The target is 7,8-dihydroneopterin aldolase from Bacillales, with the sequence: MDKIFVEGMRFYGYHGAYRAENELGQRFNADVVLEMDTRNAASTDELEDTVNYALVYSLAQEIIEGDAVQLVETLANRLADRLLEVFPPVQGVTVKVTKPDPPIHGHYNAVAVEVSRERRRNEH

The starting binder is a nanobody, with the sequence: EVQLVESGGGVVQPGGSLRLSCVASRITFRLLIVAWYRQTPGNQRDWLATITNDGQKWYADSVKGRFTVSRDNAKNTVYLQMNSLRPEDTALYYCRDLLRGYWGQGTLVTVSS

Modelled complex:
């Protein structure tokens, strides 16, 4: 299955279980991989036959810069589900949401959650 | 918050046409991505068509060629033109804001003699 990458999307949001996260906010990164057959789009050379990358960005922005949630898992799962709903030709999606500067005790580079979804048979 | 209101449902004879409208309120931008669904009693909602803010469109096989989705960004409105209607198209029709996940209240379409 061919893959389409939309990587390095950077946002600012107020998600988190801690009050400081909800009040001060922090940066969030998103990386999206969409699985679809690209051969039809390549043969027609029509934008209508592939995924519009600007829409992937807008969807990620709406979720990650929208109403605050507690868990990064929520963001990643919601974005993955929404990508499958928006783009019927997409057969699978992988979403990684990263907190590059998490306000947690310890010595970390980042905290991230990656989720993967496949379109079920008879699902669009 | 964003609200979606469907309209245009009603009773129509087989072979007839209806045009449904989905009006979005409290939204001032062109980021609305809308899908149409329908539901019969006791069943899950079935996806019918999607239109993106830049005009990309997809249709379920069951309605391809009979239904057309379109949008008027100046009115924040998405339309579902339903032609060659059949009794099995009888359902409650919903629009959904795919960016935010919100549903409209639904509009009833009945196709009968």
């Amino acid at each position: 299955m061919d893959k389409i990458f939309v990587e390095g999307m950077r946002f600012y949001g107020y998600h988190g279980a801690y009050r400081a996260e909800n009040e001060l906010g922090q940066r969030f990164n998103a990386d999206v991989v969409l699985e679809m057959d690209t051969r039809n789009a390549a043969s027609t050379d029509e934008l209508e036959d592939t995924v519009n990358y600007a829409l992937v960005y807008s969807l990620a922005q709406e979720i990650i810069e929208g109403d605050a949630v507690q868990l990064v898992e929520t963001l990643a799962n919601r974005l993955a589900d929404r990508l499958l709903e928006v783009f019927p030709p997409v057969q699978g999606v992988t979403v990684k949401v990263t907190k590059p500067d998490p306000p947690i005790h310890g010595h970390y580079n980042a905290v991230a959650v990656e989720v993967s979804r496949e379109r079920r048979r008879n699902e669009h | 918050e964003v609200q979606l209101v469907e309209s245009g449902g009603g009773v129509v004879q087989p072979g007839g046409s209806l045009r449904l409208s989905c009006v979005a309120s409290r939204i001032t931008f062109r980021l609305l991505i809308v899908a149409w669904y329908r539901q019969t009693p006791g069943n899950q909602r079935d996806w019918l068509a999607t239109i993106t803010n830049d005009g990309q469109k997809w249709y379920a096989d069951s309605v391809k060629g009979r239904f057309t989705v379109s949008r008027d960004n100046a009115k924040n409105t998405v339309y579902l033109q339903m032609n060659s209607l059949r009794p099995e198209d009888t359902a409650l029709y919903y629009c959904r804001d795919l960016l935010r996940g919100y549903w409209g209240q639904g509009t009833l379409v009945t196709v009968s003699s």

The site on the target combines helices and loops. The helices present nonpolar Leu55, Leu59 and Val86, together with Ser58 and the charged Glu62, Arg82 and Glu85. One loop contributes Leu47, Glu48, Thr50, Val51 and Asn52, and another offers the nonpolar run of Phe87, Pro88 and Pro89. The nanobody meets the loops mainly through CDR2 and the helices mainly through CDR3, assisted by Ile33 of CDR1.

Residues are numbered sequentially along each chain, without an antibody numbering scheme. All structures and changes in binding described here are computational predictions, not experimental observations. Each variant is made from the running best, initially the starting nanobody, and is compared with it.

The first variant is Q56L/G101W. In CDR2, Gln56 lies against target Glu48 and hydrogen-bonds to the backbone of target Thr50, while Gly101 in CDR3 only grazes target Arg82. The predicted effect is negative, and the variant cannot be placed reliably on the target. Leucine cannot make the side-chain hydrogen bond, and tryptophan adds bulk where there was none, so either could be responsible.

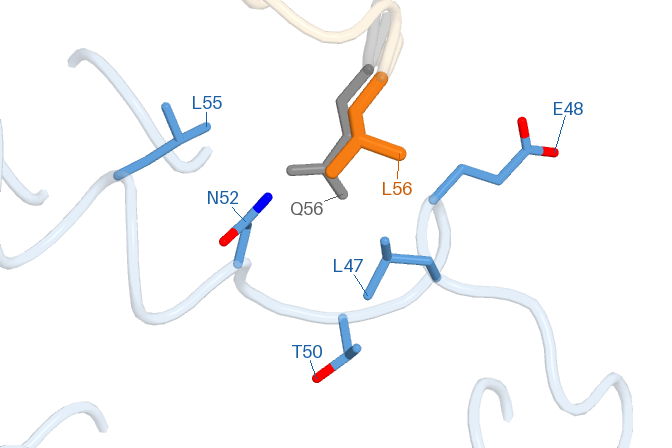
Q56L near target Leu47, Glu48, Thr50 and Asn52, with the old side chain in gray, the new one in orange and target residues in blue. In every panel, a dashed line is a polar contact in that particular model; only those that persist from model to model count as bonds in the text.

G55H/L98M alters Gly55 in CDR2, which has no persistent target contact, and Leu98 in CDR3, which rests on target Glu85 and Val86 and hydrogen-bonds through its backbone to Arg82. The variant comes out far ahead in the prediction and becomes the running best. Met98 keeps the same partners, and His55 finds no steady one, so the contacts do not explain the gain. Flexible, unbranched methionine may fit the helix better, or replacing glycine may restrain CDR2, but the two contributions cannot be separated.

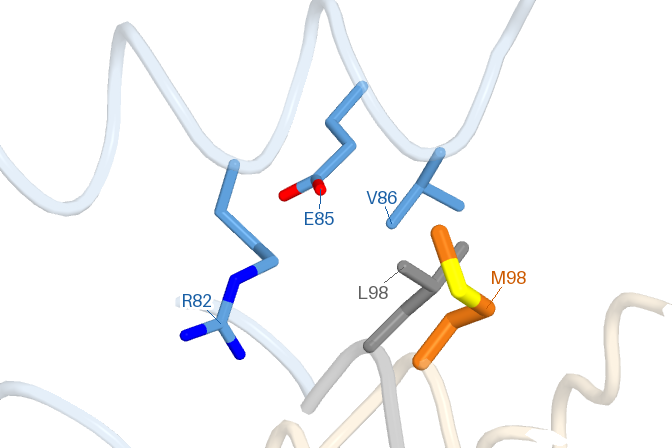
L98M beside target Arg82, Glu85 and Val86.

R96I replaces a CDR3 arginine that forms a salt bridge with target Glu85. The substitution is predicted to weaken binding. Ile96 makes no lasting contact with the target, which suggests that this position needs length to reach the glutamate and positive charge to pair with it.

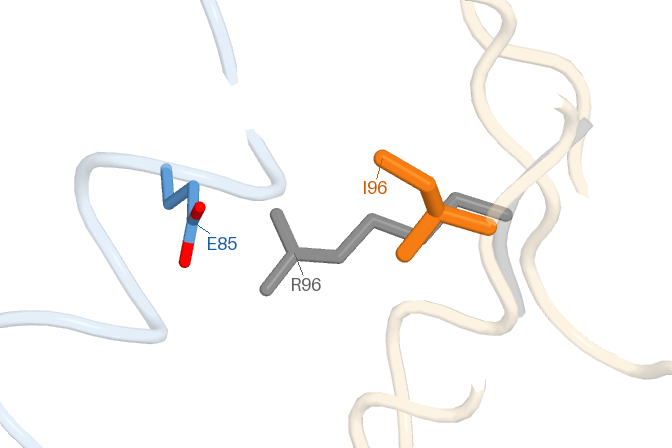
R96I shown with target Glu85.

Q56A shortens the CDR2 glutamine, which in the running best leans on target Glu48 and hydrogen-bonds to the target backbone at Glu48 and Thr50. The result is a better predicted binder, and Ala56 is carried forward with His55 and Met98. Alanine still touches Glu48 but gives up the hydrogen bonds. Elsewhere, binder Ile33 gains contact with target Phe87 and binder Asp54 with target Leu47, while the backbone of binder Leu99 loses a hydrogen bond to target Arg82. A small side chain may let the neighbouring surfaces settle together, and exposed hydrogen bonds are often worth little because water competes for them.

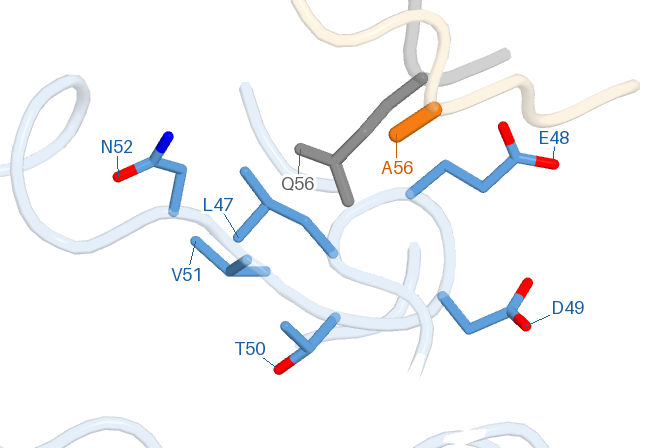
Q56A against the target segment from Leu47 to Asn52.

T52N/D54N/L99Q spans CDR2 and CDR3. Binder Thr52 sits against target Leu55, and binder Asp54 touches target Leu47 and hydrogen-bonds to target Asn52. Binder Leu99 lies along the target helix at Ser58, Leu59 and Glu62. This variant is expected to be a much weaker binder, and no dependable binding geometry emerges. Placing polar amides against the target's leucines is a plausible cost, although the loss of the aspartate's charge may also matter.

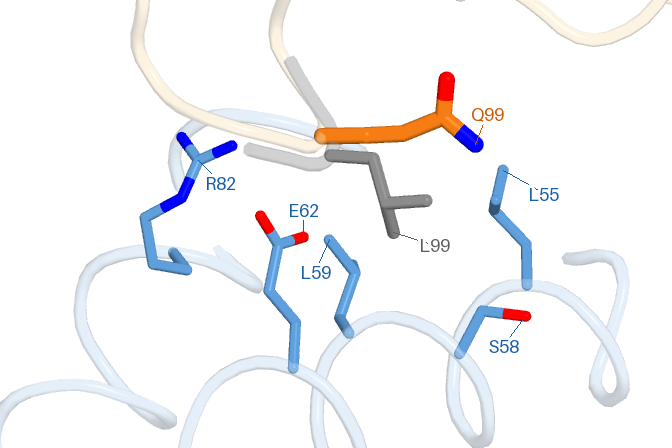
L99Q among target Leu55, Ser58, Leu59, Glu62 and Arg82.

A56L enlarges the binder alanine that touches target Glu48. The predicted effect is strongly negative. Leu56 reaches both Leu47 and Glu48, and hydrogen bonds appear from binder Trp58 to the Glu48 backbone and from the backbone of binder Leu99 to target Arg82. However, the contacts that arrived with alanine, Ile33 with target Phe87 and Asp54 with target Leu47, disappear. The larger side chain probably shifts the way the nanobody sits, showing how a residue can gain contacts while the interface as a whole suffers.

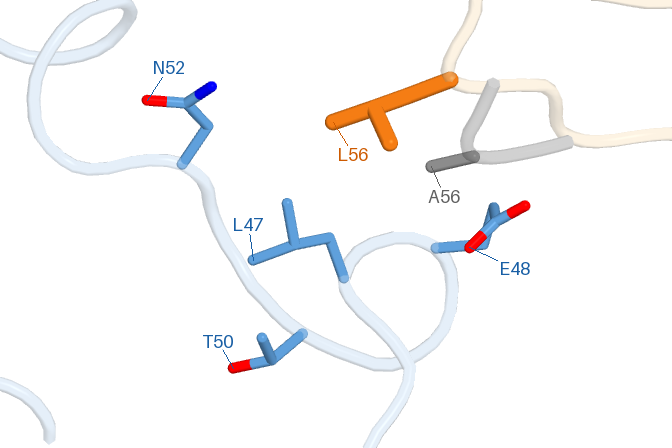
A56L beside target Leu47, Glu48, Thr50 and Asn52.

In I33S/M98F/R100H, the first substitution removes an isoleucine that spans target Leu55, Val86 and Phe87. Binder Met98 covers target Glu85 and Val86, with its backbone bonded to Arg82, and binder Arg100 forms a salt bridge with target Glu62. The variant falls far behind in the prediction, and its position on the target is uncertain. Lost nonpolar surface at position 33, a rigid ring at 98 and a lost charge pair at 100 could each contribute.

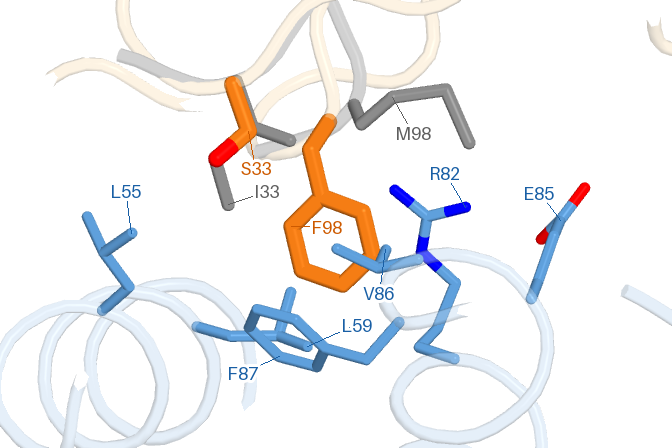
M98F and I33S, overlaid on the earlier design's pose, with target Leu55, Arg82, Glu85, Val86 and Phe87.

I33N/L99F changes two aliphatic binder residues: Ile33, on the target's Leu55, Val86 and Phe87, and Leu99, on its Ser58, Leu59 and Glu62. The pair is predicted to weaken binding greatly, and the model settles on no clear arrangement. Asparagine is probably ill suited to a nonpolar patch, and phenylalanine may be too large for the space beside the helix.

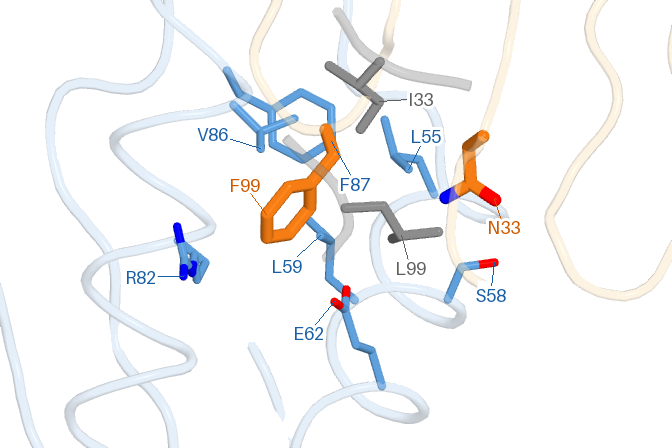
L99F and I33N with target Leu55, Ser58, Leu59, Glu62, Val86 and Phe87.

D54E/R96L/L99F lengthens the binder aspartate that meets target Leu47 and Asn52, and again puts a ring in place of the leucine on target Ser58, Leu59 and Glu62. It also replaces Arg96, which pairs with target Glu85 but lies near the like charge of target Arg82. This is a far poorer predicted binder, with no trustworthy placement. Any relief of repulsion between the arginines is apparently outweighed by the lost salt bridge, the larger side chains at 54 and 99, or some combination.

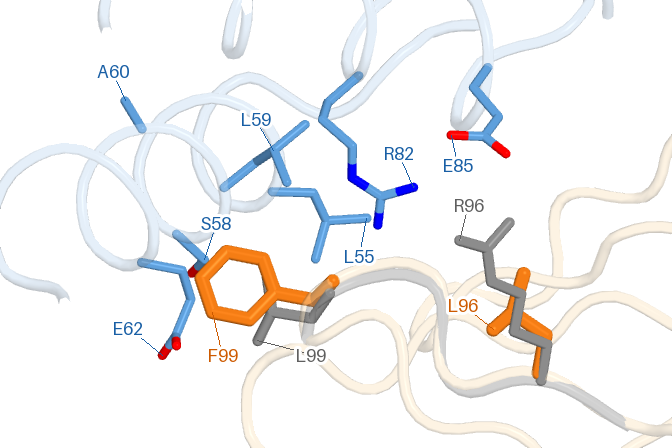
L99F and R96L, superimposed on the earlier design's pose, with target Ser58, Leu59, Glu62, Arg82 and Glu85.

T50A/H55K/A56E lies wholly within CDR2. The binder's Thr50 brushes target Val86 and Pro88, its His55 just reaches target Glu48, and its Ala56 rests on that same glutamate. The predicted effect is negative by a wide margin, and the complex is too poorly defined to assign contacts. Glu56 is a reasonable suspect because it brings bulk and negative charge next to Glu48, but it is not tested alone.

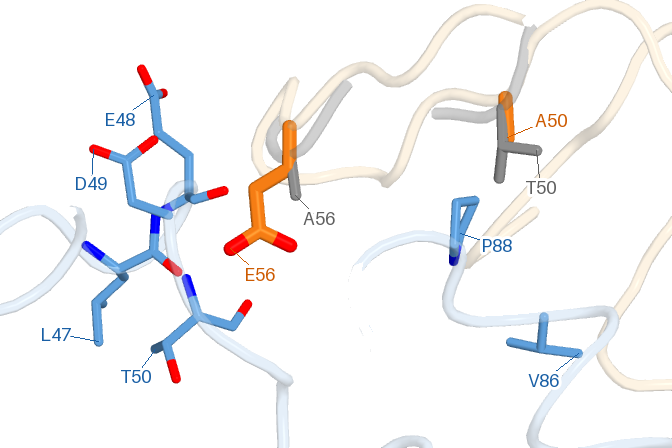
A56E and T50A near target Leu47, Glu48, Val86 and Pro88.

I33L/N53L/R100G makes a substitution in each CDR. Ile33 contacts target Leu55, Val86 and Phe87, Asn53 skims target Leu55, and Arg100 pairs with target Glu62. The variant is expected to be a far weaker binder. Leu33 retains Val86 and Phe87 but loses Leu55, and Leu53 has no consistent partner. Gly100 hardly reaches Glu62, and binder Leu99 loses that glutamate too. A loosened hold on the helix bearing Leu55 and Glu62 is the likely cause.

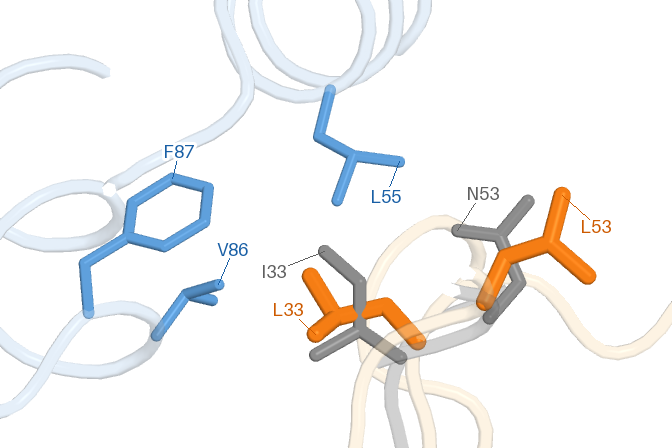
I33L and N53L with target Leu55, Val86 and Phe87.

A56S/L99I adds a hydroxyl to the alanine beside target Glu48 and moves the branch point of the side chain lying on target Ser58, Leu59 and Glu62. It comes out behind in the prediction. Ser56 adds a hydrogen bond to the Glu48 backbone, and Ile99 keeps the leucine's partners while bonding through its backbone to target Arg82. Binder Trp58, however, loses target Phe87. As with A56L, new hydrogen bonds seem not to compensate for disturbed nonpolar contact elsewhere.

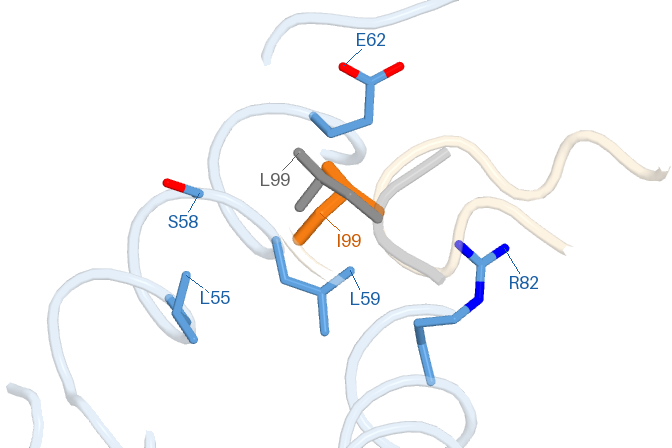
L99I beside target Ser58, Leu59, Glu62 and Arg82.

W58V replaces the CDR2 tryptophan that lies across target Phe87, Pro88 and Pro89. This single substitution is predicted to weaken binding severely, leaving no well-defined complex. A broad indole ring stacks well against proline and phenylalanine rings, and valine is probably too small to cover this loop.

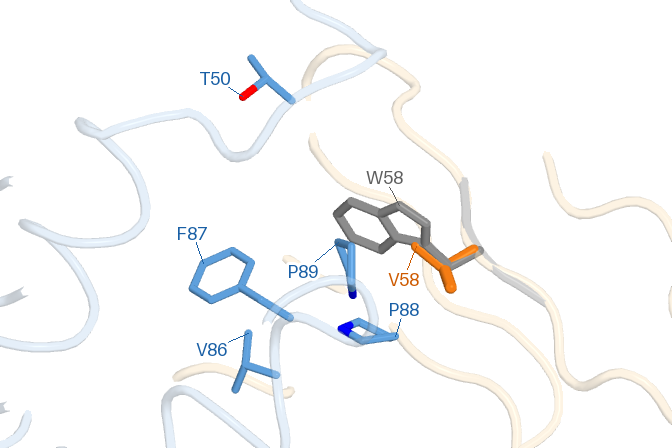
W58V, laid onto the earlier design's pose, with target Phe87, Pro88 and Pro89.

I33V/L99I/G101E trims the isoleucine on target Leu55, Val86 and Phe87, and exchanges the leucine on target Ser58, Leu59 and Glu62 for its isomer. It also replaces the glycine that lightly touches target Arg82. The predicted effect is positive, and all three substitutions enter the running best. Val33 now contacts only Leu55, and Ile99 only Ser58 and Leu59, but Glu101 lies against Arg82 and forms a salt bridge with it. That charge pair is the most evident explanation, especially as Ile99 also appears in a variant that falls behind, although this comparison does not isolate it.

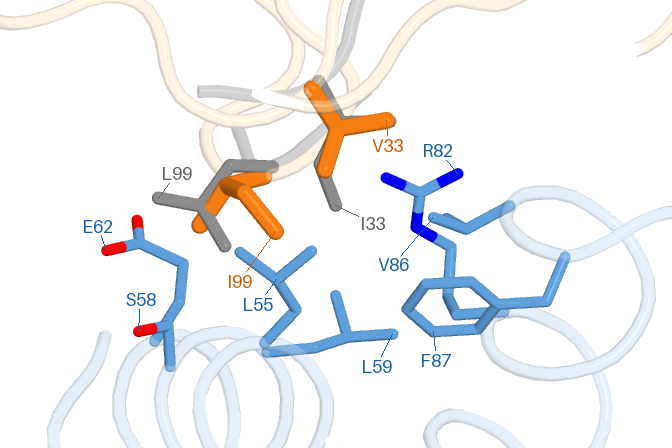
L99I and I33V among target Leu55, Ser58, Leu59, Glu62, Val86 and Phe87.

R96Y/I99V/R100V exchanges the CDR3 arginines that pair with target Glu85 and Glu62, and shortens the isoleucine on target Ser58 and Leu59. The result is a much poorer predicted binder. All three new side chains make only glancing contact. Framework Trp47 gains target His124, but binder Asp54 loses target Leu47 and binder Trp58 loses target Phe87. Weakening the hold of CDR3 appears to unsettle CDR2 as well.

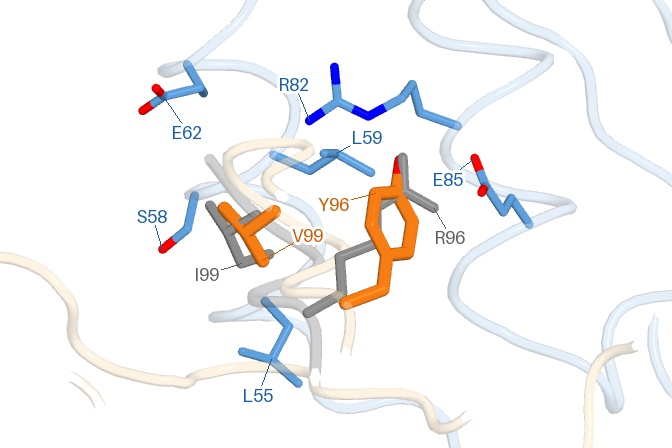
I99V and R96Y with target Ser58, Leu59, Glu62, Arg82 and Glu85.

M98W/E101W puts tryptophan at two CDR3 positions that engage target Arg82: Met98 through its backbone, and Glu101 through a salt bridge. The methionine also rests on target Glu85 and Val86. The variant comes out far behind in the prediction and has no reliable bound position. The charge pair is necessarily lost, and the large rings may crowd the helix.

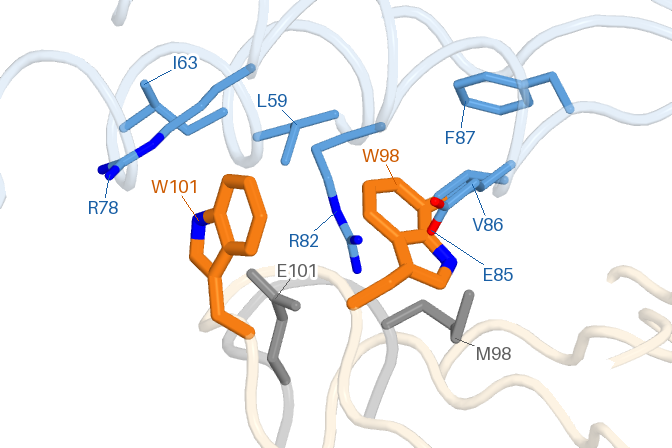
M98W and E101W near target Leu59, Arg78, Arg82, Glu85 and Val86.

E101Y changes only the binder glutamate paired with target Arg82. The variant is expected to be a weaker binder. Tyr101 lies against Arg82 and Glu85 and hydrogen-bonds to the latter. Binder Arg96 is no longer close to Arg82, but the backbone of binder Met98 loses its hydrogen bond to that residue. A neutral ring seems an inadequate replacement for the salt bridge, which supports a role for negative charge at position 101.

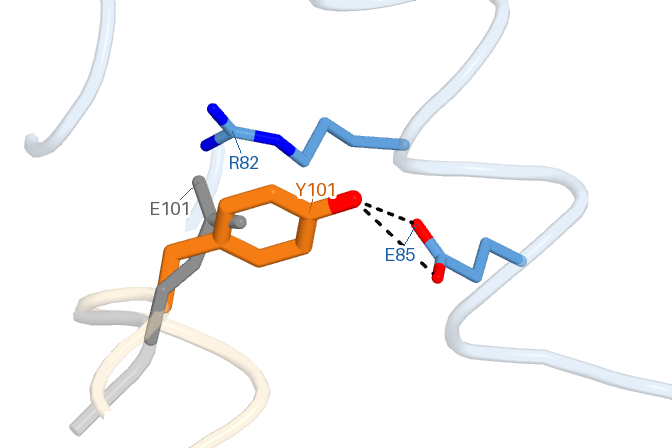
E101Y beside target Arg82 and Glu85.

The best design overall carries I33V/G55H/Q56A/L98M/L99I/G101E. It is a far better predicted binder than the starting nanobody, and its interface is modelled with confidence.

Its sequence is: EVQLVESGGGVVQPGGSLRLSCVASRITFRLLVVAWYRQTPGNQRDWLATITNDHAKWYADSVKGRFTVSRDNAKNTVYLQMNSLRPEDTALYYCRDMIREYWGQGTLVTVSS

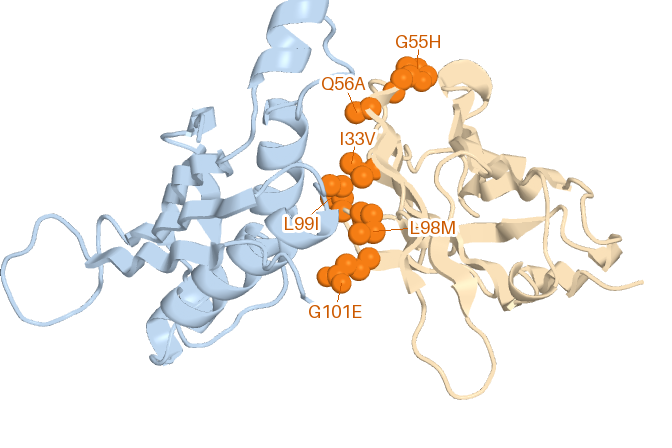
The final complex, with the target in pale blue, the binder in pale orange and the side chains that differ from the start as orange spheres.

Against this target, the predictions favor a binder that combines closely fitted nonpolar contact with complementary charges. Single substitutions give the clearest evidence for four binder positions: a broad aromatic Trp58 over target Phe87, Pro88 and Pro89, a small Ala56 beside target Glu48, a positive Arg96 facing target Glu85, and a negative Glu101 facing target Arg82.

Combined substitutions support the rest less directly. They favor Arg100 opposite target Glu62, a flexible Met98 on target Glu85 and Val86, and moderate aliphatic side chains such as Val33 on target Leu55 and Ile99 on target Ser58 and Leu59. In CDR2, the best design retains Thr52 against target Leu55 and Asp54 bonded to target Asn52, and it carries His55 without a clear contact role.

The predictions disfavor bulk at position 56, a small residue at 58 and removal of any of the salt bridges. Variants with polar residues at 33 or 99, or aromatic rings at 98, 99 or 101, also fall behind. An added hydrogen bond is no assurance of stronger predicted binding when it comes at the expense of packing or a charge pair.